Mutating a nanobody against a Pseudomonas DUF1652 protein

The target is a DUF1652 domain-containing protein from Pseudomonas: MMTLGLCSLELRNIIECAFLPAHCTCTLAPDQSLTVQVTDPVTGQVELMVTGISTDRLNSSRAISVLISELRQDLEHNRTTFPHALAG

The starting nanobody, numbered sequentially rather than by an antibody scheme: QVQLQESGGGLVQPGGSLRLSCAASGFTIEDYYMSWVRQAPGEGREWVSSITSILGRPYYADSVKGRFTIARDNVKNTLYLLMDSLKSDDTAVYYCARGLYPGDYDSWGQGTQVTVSS

Folding the sequences together gives this model.
Amino acid sequence: MMTLGLCSLELRNIIECAFLPAHCTCTLAPDQSLTVQVTDPVTGQVELMVTGISTDRLNSSRAISVLISELRQDLEHNRTTFPHALAG
Amino acid sequence: QVQLQESGGGLVQPGGSLRLSCAASGFTIEDYYMSWVRQAPGEGREWVSSITSILGRPYYADSVKGRFTIARDNVKNTLYLLMDSLKSDDTAVYYCARGLYPGDYDSWGQGTQVTVSS
């Protein structure tokens, strides 16, 4: 099991890289929660913003893959729900 | 020994409400994509609602949006389906299902009958 100190940097990098070529910023709060923001690299539009993600159960590659899958599902939902509100 | 036990079904009038429960044992429901699936007499199984593992996002079939609410209680390890504004078309056996991915269910309960009739 990876230690949380090294895992927090690696965790953020794994999540950020999963959304390339879009710009993904993953920020860890002092309470050990994550904030994930995904931005269109051409328009600069924020396409996804999720706060308060618990890291308690992000202790395996499977759990991280599940999180990424769920974030991608949120992103697709946002794109279909608010398409012209996000058009810039 | 994964087990899912549904309860809370019954006979209700149109416009009424029911709360279904699915008590889970042998696993932690937070670790899985948890779903409600229903089967009306003479029909195939119809997905109703799911809640995602990490983010806890609810999703609903179009036929139930605005009337049904999925929830989980991670302390009691129990999945719920709150059904409001029930219609005769909602009559079915309701199943609780577990999976890791959408559409890929690996465990099912025995079902609870919901009957909406005047």

All structures and binding outcomes here are computed predictions, not measurements.

The S53→R variant shows far poorer predicted binding than the starting nanobody, which is our reference until a design improves on it. Binder S53, in CDR2, makes backbone hydrogen bonds to target R57 and E70. With arginine, the nanobody cannot be placed reliably; a long cationic side chain probably fits badly beside target R57.

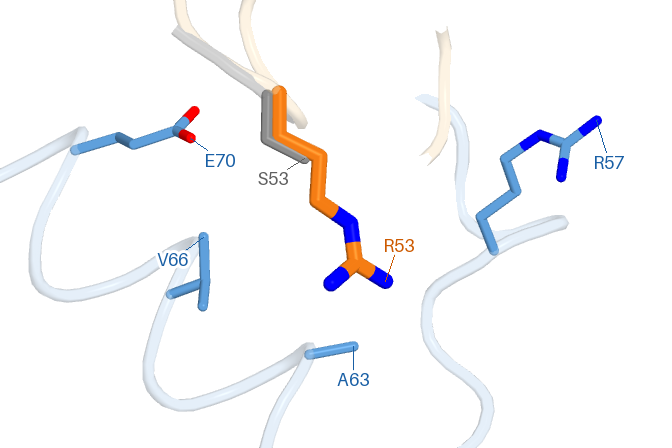
S53→R, with the old side chain gray, the new one orange, and target R57, A63, V66 and E70 blue. Only one of the repeated predictions is pictured each time, with dashes for its possible hydrogen bonds; some don't hold up in repeat predictions, and the text doesn't count them.

If T28→S/S53→R/G103→Y goes ahead, the reference is expected to remain much the better binder. Binder T28 and G103 have no stable contact with the target, and the variant's placement is uncertain. S53→R could explain the loss by itself, so we learn little about its companions.

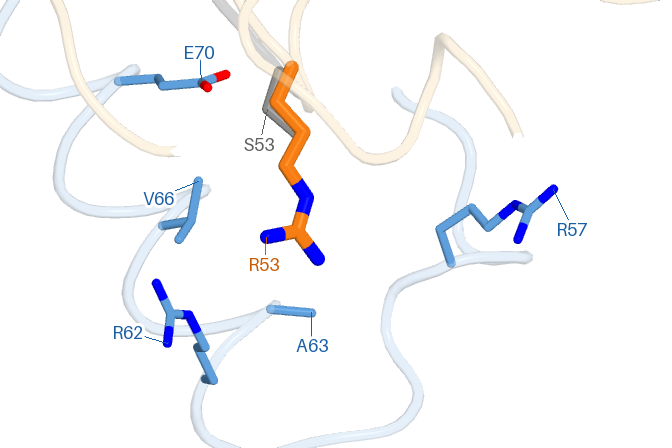
S53→R near target R57, R62, V66 and E70.

Against the target, the S53→A/I54→V/Y101→S form is predicted to perform on a par with the reference and is not kept. Binder positions 30 and 53 lose backbone hydrogen bonds to target R57, and valine no longer reaches target L58. Neither residue at binder 101 makes a lasting contact. The backbone bonds to target E70 survive, which may explain the tolerance.

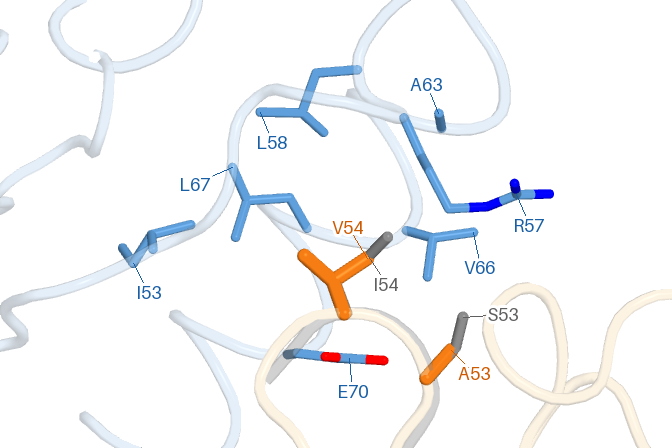
S53→A/I54→V beside target R57, L58, V66, L67 and E70.

The T52→N variant is computed to be a worse binder than the reference. Binder T52 rests against target E70, whereas asparagine yields no dependable binding geometry. Threonine's compact, branched shape may help seat CDR2.

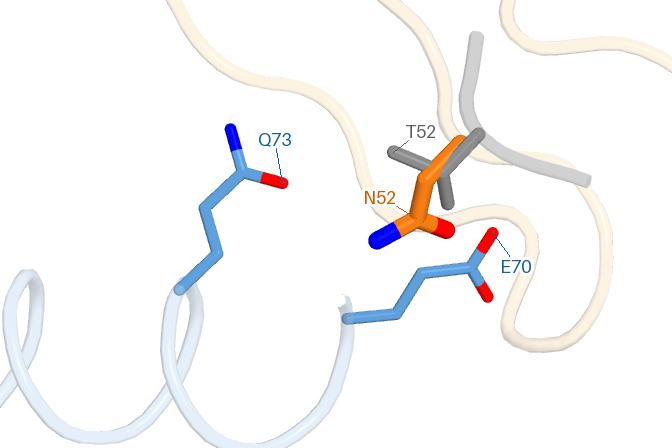
T52→N near target E70 and Q73.

The predicted consequence of L55→Y is greatly weakened binding. Binder L55 nestles among target I53, L67, E70 and L71, while its backbone bonds to E70. No trustworthy complex emerges with tyrosine, which is probably too large and polar for this mostly hydrophobic site.

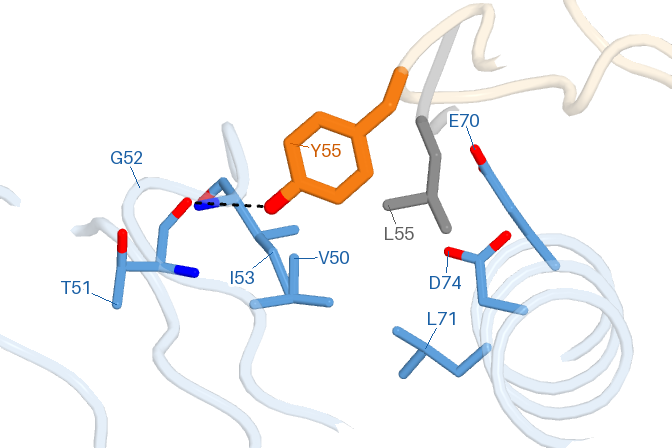
L55→Y among target V50, I53, E70, L71 and D74.

The L100→D variant shows essentially unchanged binding in the prediction. Binder L100, in CDR3, only grazes target R62, and aspartate forms a salt bridge with it. The cost of stripping water from the charges may cancel their attraction. The reference stands.

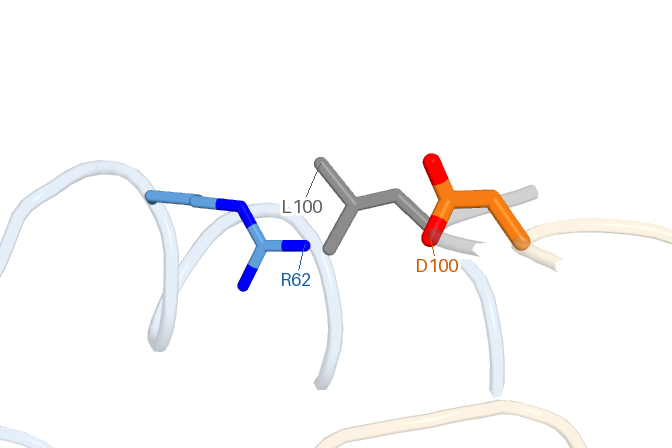
L100→D beside target R62.

With E30→W, the reference is expected to be matched, so it stays. At this CDR1 position, glutamate and tryptophan alike lie against target R57 and make a backbone hydrogen bond to it. The large ring apparently adds nothing.

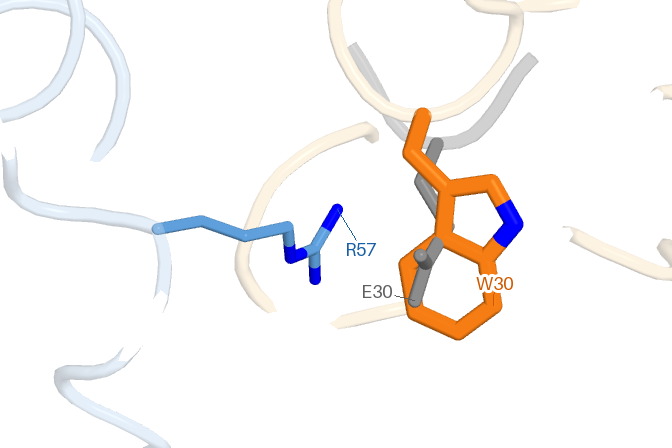
E30→W beside target R57.

The binder's R57→Y form is modelled as performing level with the reference and is not adopted. Tyrosine still leans on target D74, but arginine's salt bridge to it disappears, as does the hydrogen bond from binder Y59. A positive charge seems dispensable here.

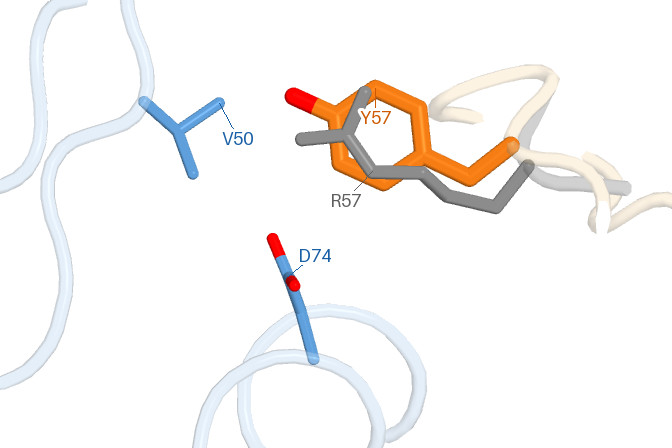
Binder R57→Y near target V50 and D74.

The Y33→R variant is a better predicted binder and becomes the reference. Binder Y33 has no consistent partner, whereas arginine hydrogen-bonds to target Q73. Binder L100 and Y101 also settle onto target R62 and V66, respectively. Binder I54 loses touch with target V66, and binder R72 no longer sits near the like charge of target R57. The benefit may come from this broader adjustment as well as the new bond.

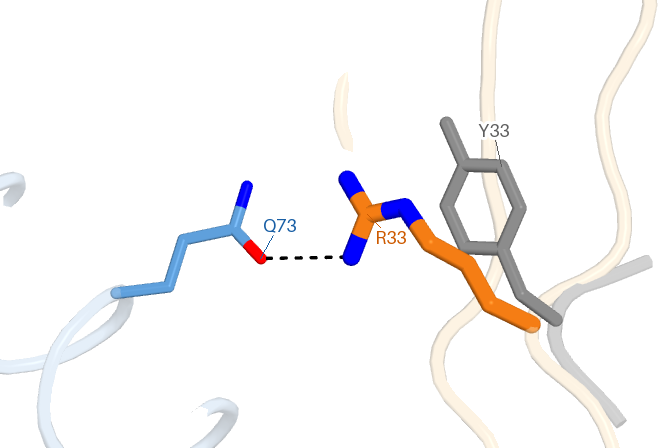
Y33→R beside target Q73.

The computed consequence of R33→W/R57→T/L100→W is much weaker binding. In the reference, binder R33 bonds to target Q73, binder R57 pairs with target D74, and binder L100 touches target R62 and V66. The variant has no convincing docked arrangement. The tryptophans may crowd the target helix, but no single mutation can be blamed.

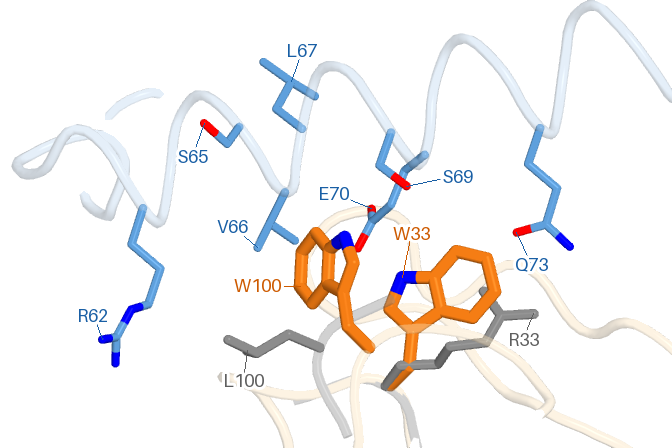
R33→W/L100→W laid onto the reference's pose, near target R62, V66, E70 and Q73.

The binder's R57→H variant shows better predicted binding and is carried forward, with R33 retained. Histidine replaces the salt bridge to target D74 with a hydrogen bond while staying packed against it. Binder I54 regains target V66, and binder Y59 bonds to the backbone of target D74. The shorter side chain plausibly lets its neighbours fit more closely.

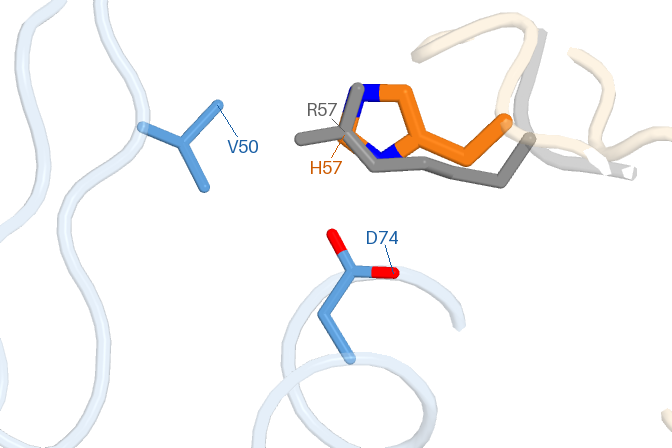
Binder R57→H near target V50 and D74.

If T52→K is made, the reference is predicted to stay the better binder. Threonine simply contacts target E70; lysine also bonds to its backbone, touches target Q73 and forms a salt bridge with target D74. However, binder R33 loses its bond to Q73, binder I54 its packing against E70, and binder Y59 its bond to the D74 backbone. The new contacts seem worth less than those displaced.

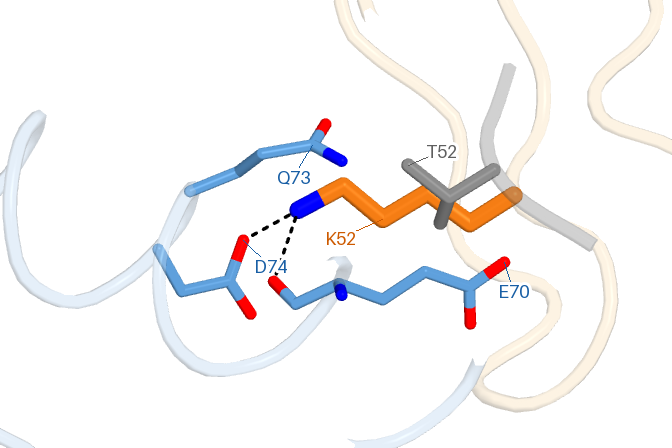
T52→K beside target E70, Q73 and D74.

Against the target, the D31→N form is computed to perform as well as the reference, which is retained. The salt bridge from binder D31 to target R57 becomes a hydrogen bond, suggesting that a neutral polar partner suffices.

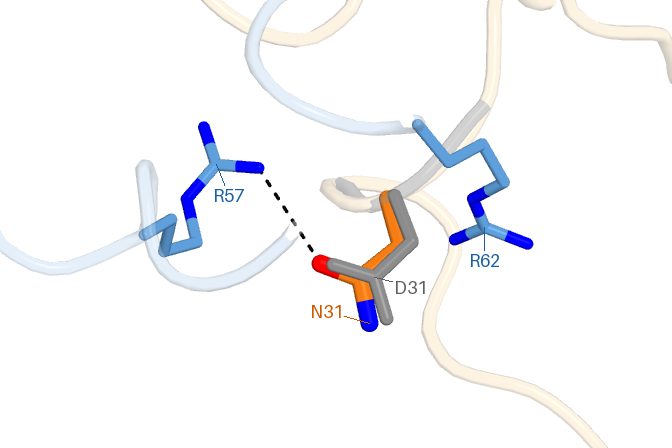
D31→N near target R57 and R62.

The H57→N variant is a worse predicted binder than the reference. Asparagine keeps a hydrogen bond to target D74 but loses the packing. Arginine, tyrosine and histidine all provide that surface contact, so it probably matters alongside the polar bond.

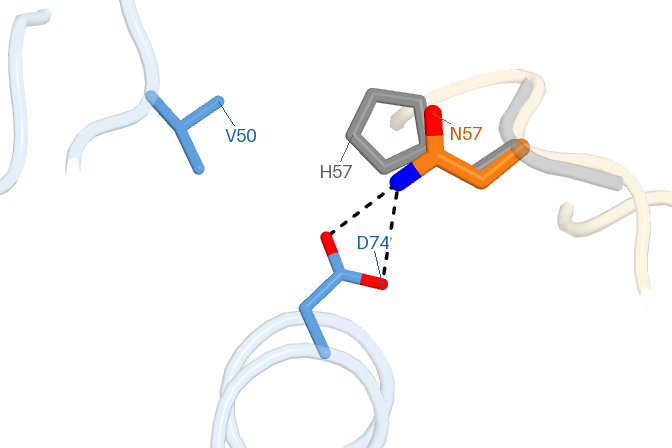
H57→N near target V50 and D74.

The expected consequence of S53→R in the current reference is severely weakened binding. This time the complex can be modelled: arginine meets target V66 and keeps the backbone bond to target E70, but binder positions 53 and 30 lose theirs to target R57. The earlier design containing alanine tolerates those same losses, so arginine's bulk or charge is the likelier cause.

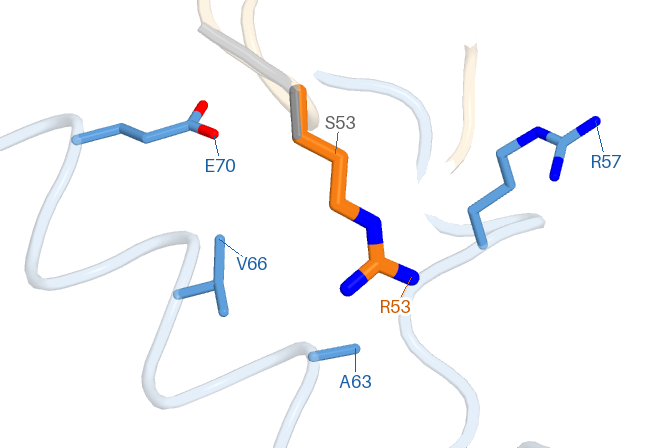
S53→R among target R57, A63, V66 and E70.

The I54→Y variant shows far poorer computed binding. Binder I54 sits against target V66, L67 and E70. Tyrosine keeps these, adds target R57, L58 and A63, and hydrogen-bonds to the R57 backbone. The contacts do not explain the loss, though the ring may strain a site that accommodates isoleucine or valine.

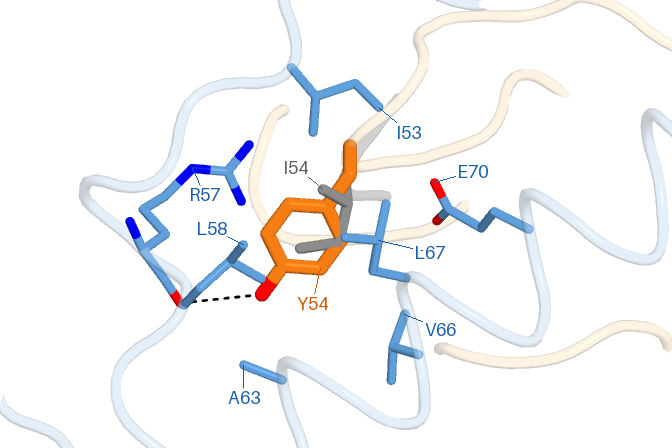
I54→Y among target R57, L58, A63, V66, L67 and E70.

If L55→I goes ahead, the reference is predicted only to be matched, so leucine stays. Isoleucine trades target I53 for V50 while holding L67, E70 and L71. Binder E30 loses its backbone bond to target R57, and binder I54 its contact with target V66, at no evident net cost. Either aliphatic isomer seems to suit this patch.

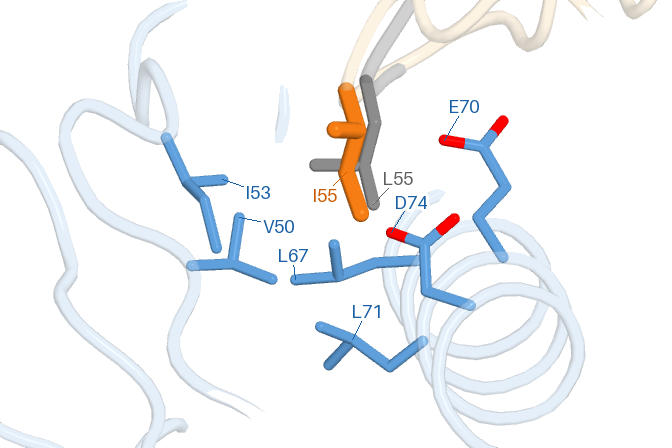
L55→I among target V50, I53, L67, E70 and L71.

The Y59→W/L100→Y/Y101→F form is predicted to perform better than the reference and replaces it. Binder W59 still covers target Q73, D74 and H77, without tyrosine's hydrogen bonds to D74. Binder Y100 extends from target R62 to V66, and binder F101 adds target S65 to V66 and S69, while binder I54 lets go of V66. Broader aromatic packing along the helix may be responsible, but the individual contributions cannot be separated.

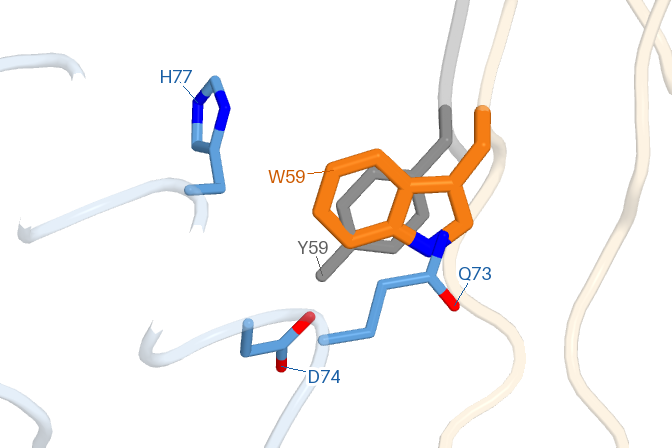
Y59→W beside target Q73, D74 and H77.

The best design overall carries Y33→R/R57→H/Y59→W/L100→Y/Y101→F. Its interface is modelled with confidence, and it is predicted to bind far better than the start: QVQLQESGGGLVQPGGSLRLSCAASGFTIEDYRMSWVRQAPGEGREWVSSITSILGHPWYADSVKGRFTIARDNVKNTLYLLMDSLKSDDTAVYYCARGYFPGDYDSWGQGTQVTVSS

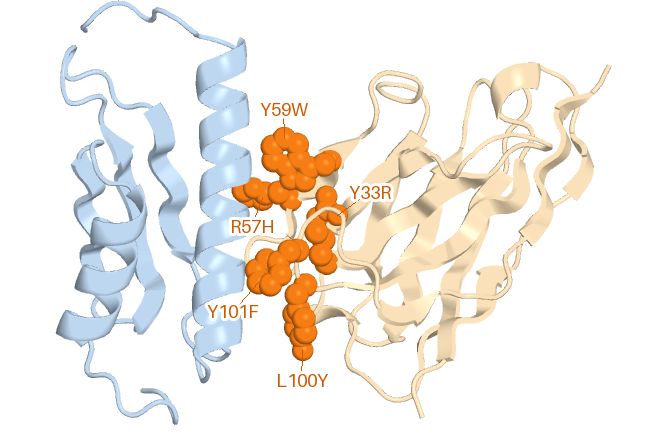
The whole final complex, with the target pale blue, the binder pale orange and the mutated side chains as orange spheres.

The predictions favor a binder that seats CDR2 on the target helix around E70, hydrogen-bonding to that glutamate through the backbone of binder positions 53 to 55. They favor threonine at binder 52, a small residue at 53, and branched aliphatic side chains at 54 and 55, facing the hydrophobic patch around target L67. Binder 57 does best with histidine, which can both hydrogen-bond to target D74 and lie against it.

Around this core, the predictions favor arginine at binder 33, although its bond to target Q73 is not among the final contacts. They also favor W59, Y100 and F101 as a set, spanning the target helix from R62 to H77. Binder 30 and 31 form salt bridges with target R57 in the final design, but each tolerates a neutral replacement in an earlier one.

The binder substitutions to avoid are arginine at 53, tyrosine at 54 or 55, asparagine or lysine at 52, and asparagine in place of histidine at 57. An added salt bridge or a wider set of contacts does not by itself improve predicted binding, so preserving the fit of CDR2 comes first.